The target is a carrier domain of nonribosomal peptide synthetase 2 from Cochliobolus heterostrophus. Its site spans helices and loops, mixing hydrophobic side chains with acidic ones.

Target sequence: TETTNRIRKILAAVSKTPEEEMTNDMTIFHMGLDSISAIKVSSLLRKQGVVLSVGEMLQAGSVEKMAKLADARA

Starting antibody Fv: VH: QVQLVQSGAEVKKPGASVKVSCKAFGYSSTNDVIHWVRQAPGQGLEWVGWIDMKRGITRYAQKFQGRVTMTRDTSISTAYMELSRLRSDDTAVYYCARNRLGTPAHFDSWGQGTMVTVSS VL: DIQMTQSPSSVSASVGDRVTIACQASQYIFFAVNWYQQRPGKAPQLLIYASNKLQSGVPSRFSGSGSGTDFTLTINSLQPEDFATYYCQQILGPSLTFGGGTKLEIK

Modelled complex:
């Protein structure tokens, strides 16, 4: 979906992972983010209209689950 | 029932390489992330890296960058870890551990371990 | 890398005791901590994930708590099979580092 594409793009950019390697079932735990980078992802997603706190991203885990959570808020 | 079975113990000389295998039984491991963790005798656990079985994407701990290569063969549900330019402080039991793609990174199944001894 | 400082390195206790093991992260890691048990000569086994969630099949005498930088594993009413080494692990990244371990021994 559009939401999953936005999440993937932001995660790929911050983690410096090629976007084509970022699958919807890959988890934030496999991105290698530190706490500062995790906060940055949350902030950039908010600017794209995707509202997820760091805690929510960690609890959801995968891009697919993050998108579902964010879409339920809209 | 998930089982991860690792290859047998290895004795190597300094400077050599070792390749350890980890085969999943009872299911297809295509949707697994396989982590490698080592433990030197009498010491704690040390994360080495992971491989995504589906795409072959890898991440390695910085300490092992340039010396470790992780590969897989999905047709036989097997992950491999190769460590090169071995030295005596690489002596350890090497474990593979599974986390399922799409879930948090927790290692819910572990192989039995492979002892790698590096001695001159 | 995020360092996990685990304390104590060893503890002596009796069956029936309550034991608390601590881990401190070198930076804020939210709730991104797992706990493992390792019996002598065996592979580690997952006890707790996401700081406080009990893995299926693990006895309820094990519990985890904490967020941010300070995390604890608690074992209530110690049993003979609980004498093992315990490890915390941060799972935020970029490396998924373990604490140094806590060896729990019979007093």
């Amino acid at each position: 979906t559009e939401t999953t594409n936005r999440i993937r793009k932001i995660l790929a950019a911050v983690s410096k992972t090629p976007e084509e390697e970022m699958t919807n079932d890959m988890t934030i735990f496999h991105m290698g983010l530190d706490s500062i980078s995790a906060i940055k992802v949350s902030s950039l997603l908010r600017k794209q209209g995707v509202v997820l706190s760091v805690g929510e991203m960690l609890q959801a885990g995968s891009v697919e689950k993050m998108a579902k959570l964010a879409d339920a808020r809209a | 029932q998930v089982q991860l079975v690792q290859s047998g113990a290895e004795v190597k000389k300094p400077g050599a390489s070792v390749k350890v295998s980890c085969k999943a039984f009872g299911y297809s491991s295509t949707n697994d992330v396989i982590h490698w963790v080592r433990q030197a005798p009498g010491q704690g656990l040390e994360w080495v890296g992971w491989i995504d079985m589906k795409r072959g994407i890898t991440r390695y701990a910085q300490k092992f960058q340039g010396r470790v290569t992780m590969t897989r063969d999905t047709s036989i549900s097997t992950a491999y870890m190769e460590l090169s330019r071995l030295r005596s402080d690489d002596t350890a039991v090497y474990y593979c551990a599974r986390n399922r793609l799409g879930t948090p990174a927790h290692f819910d199944s572990w192989g039995q371990g492979t002892m790698v001894t590096v001695s001159s | 890398d995020i360092q996990m400082t685990q304390s104590p390195s060893s503890v002596s206790a009796s069956v029936g005791d309550r034991v608390t093991i601590a881990c401190q992260a070198s930076q804020y890691i939210f709730f991104a901590v797992n706990w493992y048990q390792q019996r002598p000569g065996k592979a580690p086994q997952l006890l707790i994930y996401a700081s406080n969630k009990l893995q299926s099949g693990v006895p309820s005498r094990f519990s985890g708590s904490g967020s941010g930088t300070d995390f604890t594993l608690t074992i209530n009413s110690l049993q003979p099979e609980d004498f093992a080494t315990y490890y915390c692990q941060q799972i935020l990244g970029p490396s998924l580092t373990f604490g140094g371990g806590t060896k729990l021994e019979i007093k």

Numbering runs sequentially along each chain. Every structure and outcome here comes from computation, and none from measurement.

## Heavy-chain A105P

Heavy-chain A105, in CDR-H3, rests against target F29. What happens if it becomes proline?

The replacement is predicted to improve binding, and this variant becomes the baseline. P105 keeps the F29 contact, and light-chain L92 gains target L58, although some heavy-chain contacts fade. Proline may stiffen the loop while offering the aromatic ring a nonpolar surface.

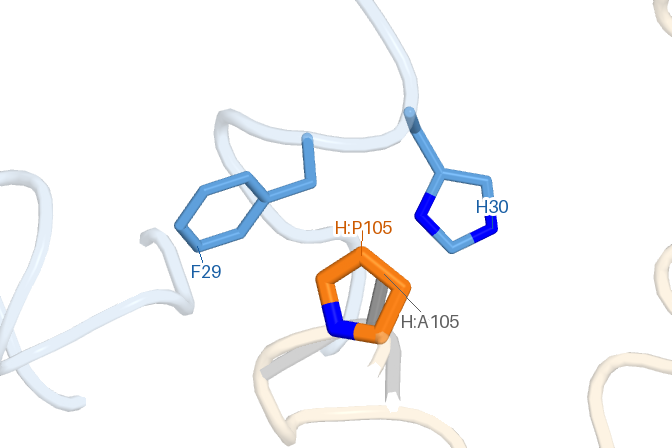
Heavy-chain A105P beside target F29 and H30, with the old side chain gray, the new one orange and target residues blue. In every panel, a dashed line is a polar contact in that particular model; the text counts only contacts that most of the models share.

## Heavy-chain D52M, light-chain F30I

Heavy-chain D52, in CDR-H2, grazes target H30, while light-chain F30, in CDR-L1, covers target S35, V54 and L58. How do methionine and isoleucine fare?

The variant ranks far worse and cannot be placed reliably on the target. Isoleucine may cover that patch less well than a broad ring, but methionine could also be responsible.

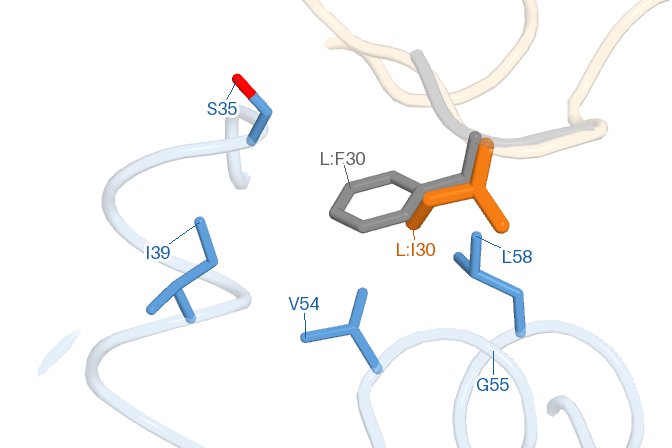
Light-chain F30I near target S35, V54 and L58.

## Heavy-chain L101I

Heavy-chain L101, in CDR-H3, lies against target D25. Does moving its branch point matter?

The replacement is predicted to be harmless but brings no gain, so the baseline stays. I101 still meets D25, as suits a similar side chain, while light-chain L92 loses target L58.

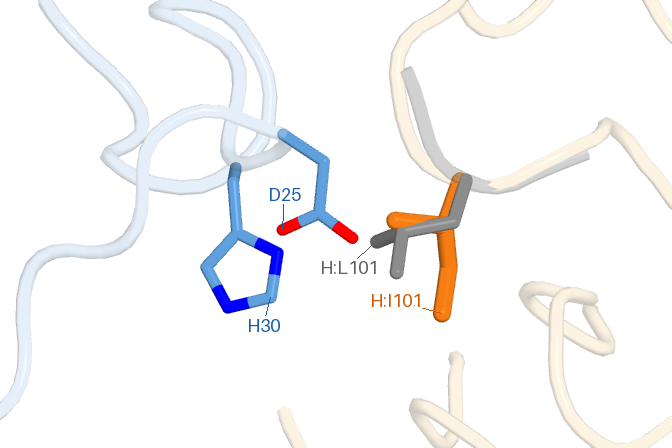
Heavy-chain L101I near target D25 and H30.

## Heavy-chain W50Q and L101K, light-chain I91T

Heavy-chain W50 and L101 contact target H30 and D25 respectively, and light-chain I91, in CDR-L3, meets target F29. What if all three turn polar?

This is predicted to impair binding severely, and no dependable bound arrangement emerges. Lysine could in principle pair with D25, but the combined loss of nonpolar surface probably dominates.

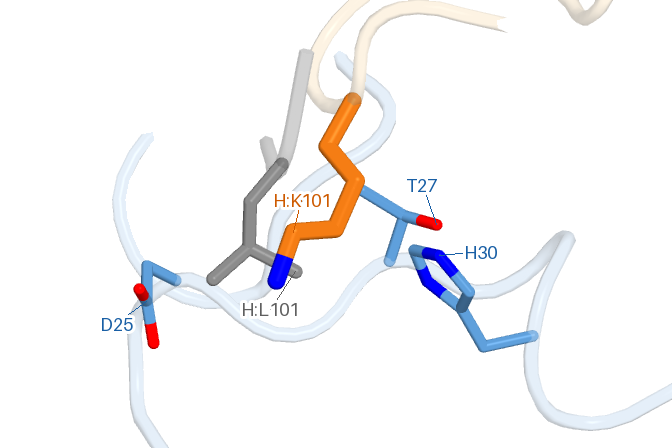
Heavy-chain L101K near target D25, T27 and H30.

## Heavy-chain D52T and R59Y, light-chain I91V

Heavy-chain D52 skims target H30, heavy-chain R59 hydrogen-bonds to the target backbone at H30 and M31, and light-chain I91 contacts target F29. What do threonine, tyrosine and valine bring?

Together they rank worse. T52 has no stable contact, Y59 only brushes target G32, and V91 scarcely reaches F29. Heavy-chain R55 also loses its polar links to target T23 and D25. Any of these losses may contribute.

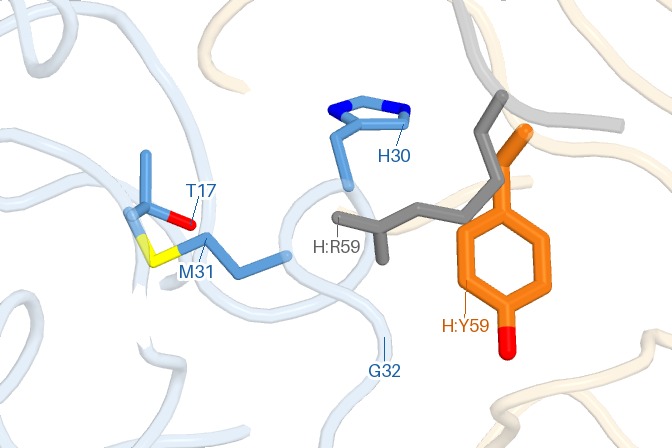
Heavy-chain R59Y near target H30, M31 and G32.

## Heavy-chain D52A

What if heavy-chain D52, with its faint contact to target H30, simply shrinks to alanine?

The variant ranks about the same and is not retained. A52 has no lasting target contact, and heavy-chain R55 again loses its links to target T23 and D25, suggesting that these are dispensable.

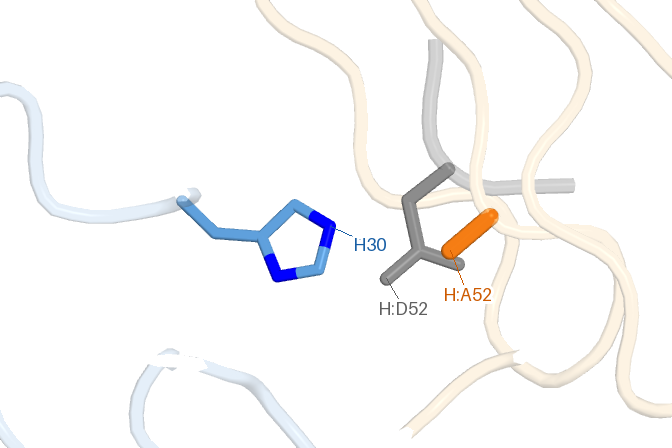
Heavy-chain D52A beside target H30.

## Heavy-chain G102D, light-chain L92M

The backbone of heavy-chain G102 hydrogen-bonds to target D25 and K65, while light-chain L92 touches target D34, S35 and L58. How do aspartate and methionine compare?

The pair is predicted to be harmless, leaving the baseline unchanged. D102 trades those bonds for glancing contacts, and flexible M92 keeps leucine's partners. The contacts do not explain why losing the bonds carries no clear cost.

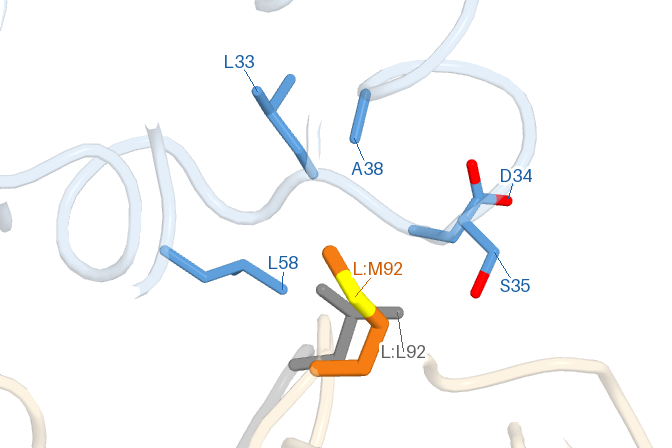
Light-chain L92M near target D34, S35 and L58.

## Heavy-chain R59K, light-chain Y28N

Heavy-chain R59 bonds to the backbone of target H30 and M31, and the backbone of light-chain Y28 bonds to target S35. What follows with lysine and asparagine?

Predicted binding hardly changes, and neither replacement is kept. K59 retains the M31 bond, while N28 just grazes S35. Lysine, also a long, positive donor, plausibly does part of arginine's job.

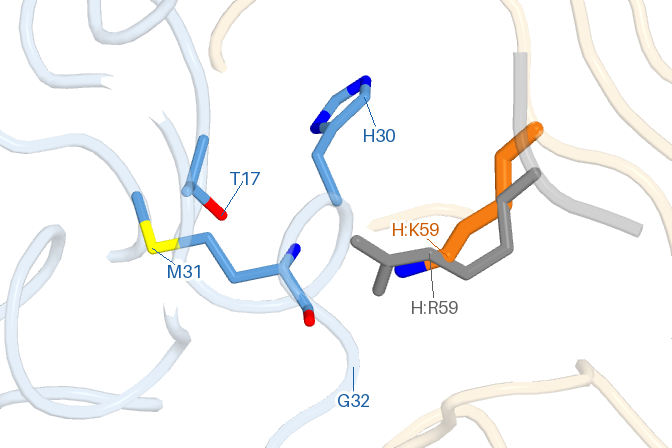
Heavy-chain R59K near target H30, M31 and G32.

## Heavy-chain N99S, L101I and G102N

Heavy-chain N99 has no stable target contact in the baseline, L101 meets target D25, and G102 bonds to target D25 and K65. What comes of changing these CDR-H3 residues together?

The variant ranks better and becomes the baseline. I101 now lies against target M26 and H30, with a backbone hydrogen bond to H30. S99 makes no lasting contact, and N102 brushes target D25 and T27. Since L101I alone is neutral, the combination may reshape the loop, but no single replacement can take the credit.

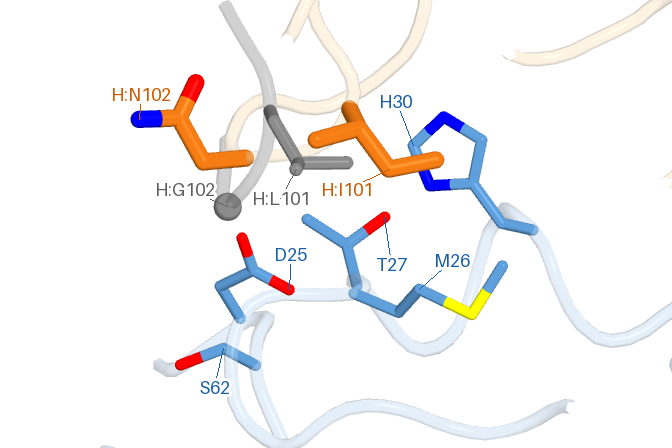
Heavy-chain L101I and G102N near target D25, M26, T27 and H30.

## Heavy-chain D52A, light-chain P94A

Heavy-chain D52 now lacks a steady partner, and light-chain P94, in CDR-L3, sits against target G32. What does alanine at both positions do?

The pair is predicted to be helpful and joins the baseline. A52 lightly touches target M26, and A94 skims target G32 and L33. Heavy-chain R55 gains a bond to the backbone of target E20, while heavy-chain I101 exchanges target H30 for D25. Removing a charge near an acidic loop may help, as may freeing CDR-L3 from proline.

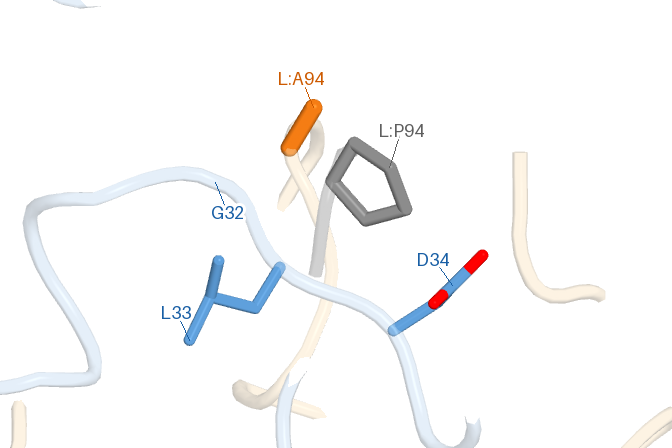
Light-chain P94A near target G32, L33 and D34.

## Heavy-chain I57Y

Heavy-chain I57, in CDR-H2, rests on target E21 and M26. How does tyrosine do here?

It is predicted to impair binding. Y57 keeps E21 and bonds to the backbone of target E20, but it leaves M26, and heavy-chain R55 loses its own E20 bond. The variant seems to swap one hydrogen bond for another while sacrificing hydrophobic contact.

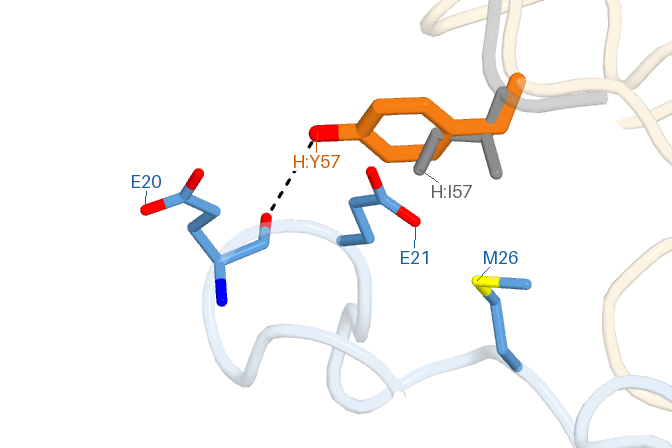
Heavy-chain I57Y near target E20, E21 and M26.

## Heavy-chain I101L, P104M and P105L

Heavy-chain I101 contacts target D25 and M26, and both prolines meet target F29. What happens with other hydrophobic residues in their places?

The variant ranks far worse. All three keep their partners, and both leucines add target H30, though heavy-chain I57 loses target M26. Contacts hardly explain so large a drop; the prolines may be holding the loop in shape.

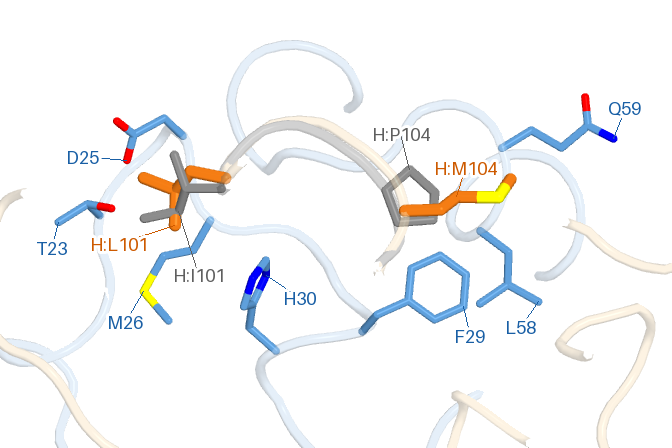
Heavy-chain I101L and P104M near target D25, M26, F29 and H30.

## Heavy-chain I101F and N102D

Heavy-chain I101 touches target D25 and M26, and the backbone of heavy-chain N102 now bonds to target K65. What do a ring and an acid change?

They are predicted to be harmful together. F101 shifts to target M26 and H30, D102 loses the K65 bond, and heavy-chain I57 loses M26. The ring may crowd the site, or D102 may be repelled by D25, although aspartate is tolerated here in an earlier variant.

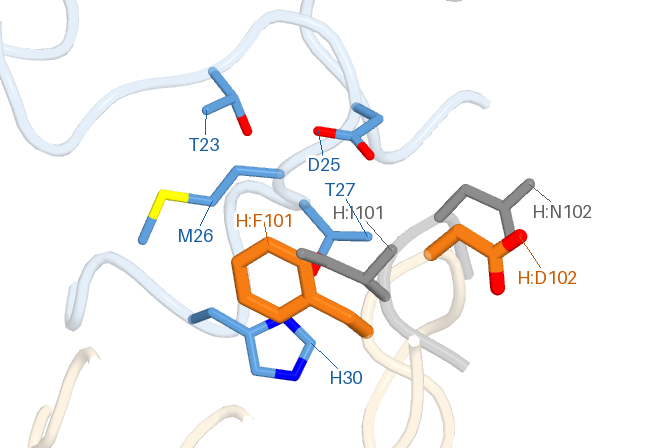
Heavy-chain I101F and N102D near target D25, M26 and H30.

## Heavy-chain I101Y, light-chain L92M

With heavy-chain I101 on target D25 and M26, and light-chain L92 on target D34, where do tyrosine and methionine lead?

The pair is predicted to impair binding greatly. Y101 contacts target M26 and H30, and M92 adds target L58, but heavy-chain I57 again loses M26 and light-chain Q27 loses its bond to the backbone of target S35. Since an earlier variant tolerates M92, the bulky tyrosine is the likelier cause.

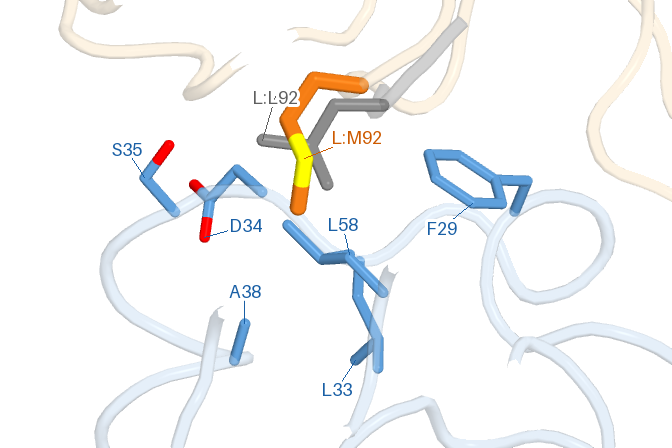
Light-chain L92M near target D34, S35 and L58.

## Heavy-chain I101T

Threonine branches like isoleucine but is smaller and polar. Can it stand in for heavy-chain I101 against target D25 and M26?

This variant ranks worse. T101 hydrogen-bonds to D25, and heavy-chain N102 gains bonds to target D25 and S62, yet T101 no longer reaches M26. The added bonds, which compete with water, probably fail to repay that hydrophobic contact.

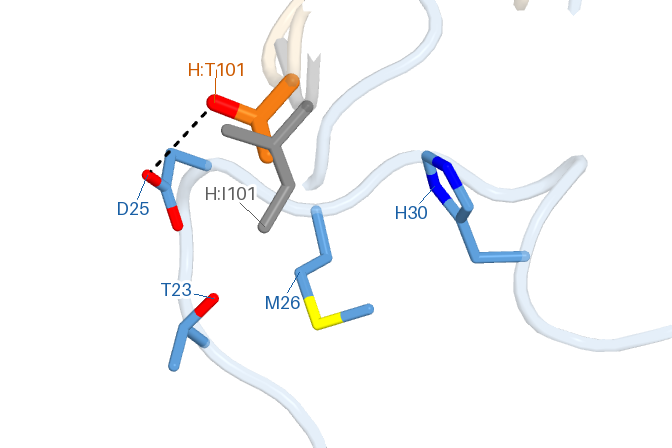
Heavy-chain I101T near target D25 and M26.

## Heavy-chain I57L and P105L, light-chain F30I

Heavy-chain I57 meets target E21 and M26, heavy-chain P105 meets target F29, and light-chain F30 covers target S35, V54 and L58. What if all three change shape but stay nonpolar?

The combination is predicted to be very harmful, and its placement on the target is uncertain. F30I and P105L each appear in another steep drop, which casts suspicion on both without isolating either.

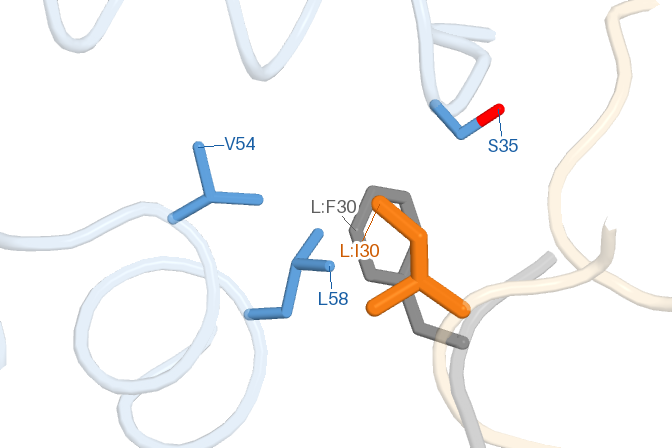
Light-chain F30I near target S35, V54 and L58.

## Light-chain A94H

Light-chain A94 only skims target G32 and L33. Does the larger histidine make a difference?

The variant ranks level with the baseline, and alanine stays. H94 merely grazes G32, while heavy-chain R59 gains contact with target H30. Position 94 appears to have room to spare.

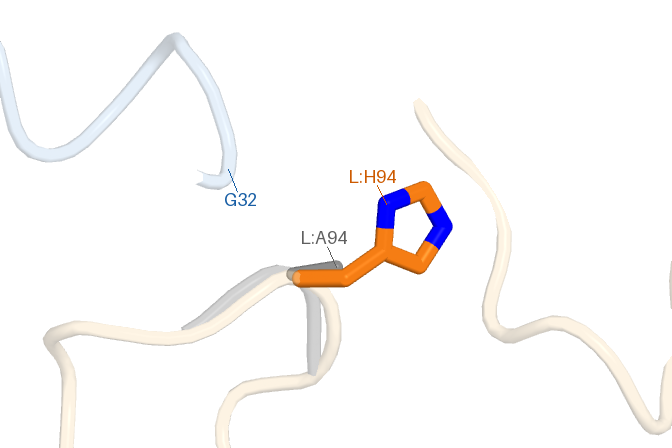
Light-chain A94H beside target G32.

## What the target wants

The best design carries heavy-chain D52A, N99S, L101I, G102N and A105P with light-chain P94A. It ranks far better than the start, and its interface is predicted with moderate confidence.

Final sequence: VH: QVQLVQSGAEVKKPGASVKVSCKAFGYSSTNDVIHWVRQAPGQGLEWVGWIAMKRGITRYAQKFQGRVTMTRDTSISTAYMELSRLRSDDTAVYYCARSRINTPPHFDSWGQGTMVTVSS VL: DIQMTQSPSSVSASVGDRVTIACQASQYIFFAVNWYQQRPGKAPQLLIYASNKLQSGVPSRFSGSGSGTDFTLTINSLQPEDFATYYCQQILGASLTFGGGTKLEIK

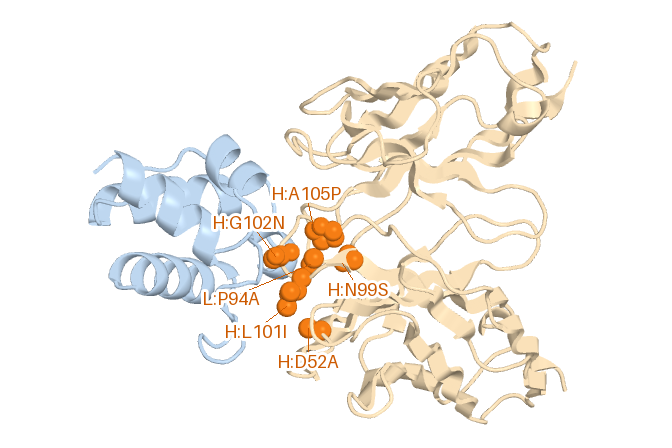
The final complex, with the target pale blue, the binder pale orange and side chains that differ from the start as orange spheres.

The predictions favor closely fitted nonpolar contacts. Around target F29, that means heavy-chain prolines 104 and 105 with light-chain I91. At target M26, it means medium-sized hydrophobic side chains, the heavy-chain isoleucines 57 and 101. The favored design also keeps its aromatic residues: heavy-chain W50 on target H30, light-chain F30 on target V54 and L58, and light-chain F31 on target L58 and Q59. Hydrogen bonds from heavy-chain R55, the heavy-chain N102 backbone and light-chain Q27 reach target E20, K65 and S35 respectively. Several of these positions are never varied alone, so their needs remain inferences.

The predictions argue against tyrosine at heavy-chain 57, aromatic or polar residues at heavy-chain 101, and combinations that remove the CDR-H3 prolines or light-chain F30. They favor keeping contact with target M26 over trading it for new hydrogen bonds.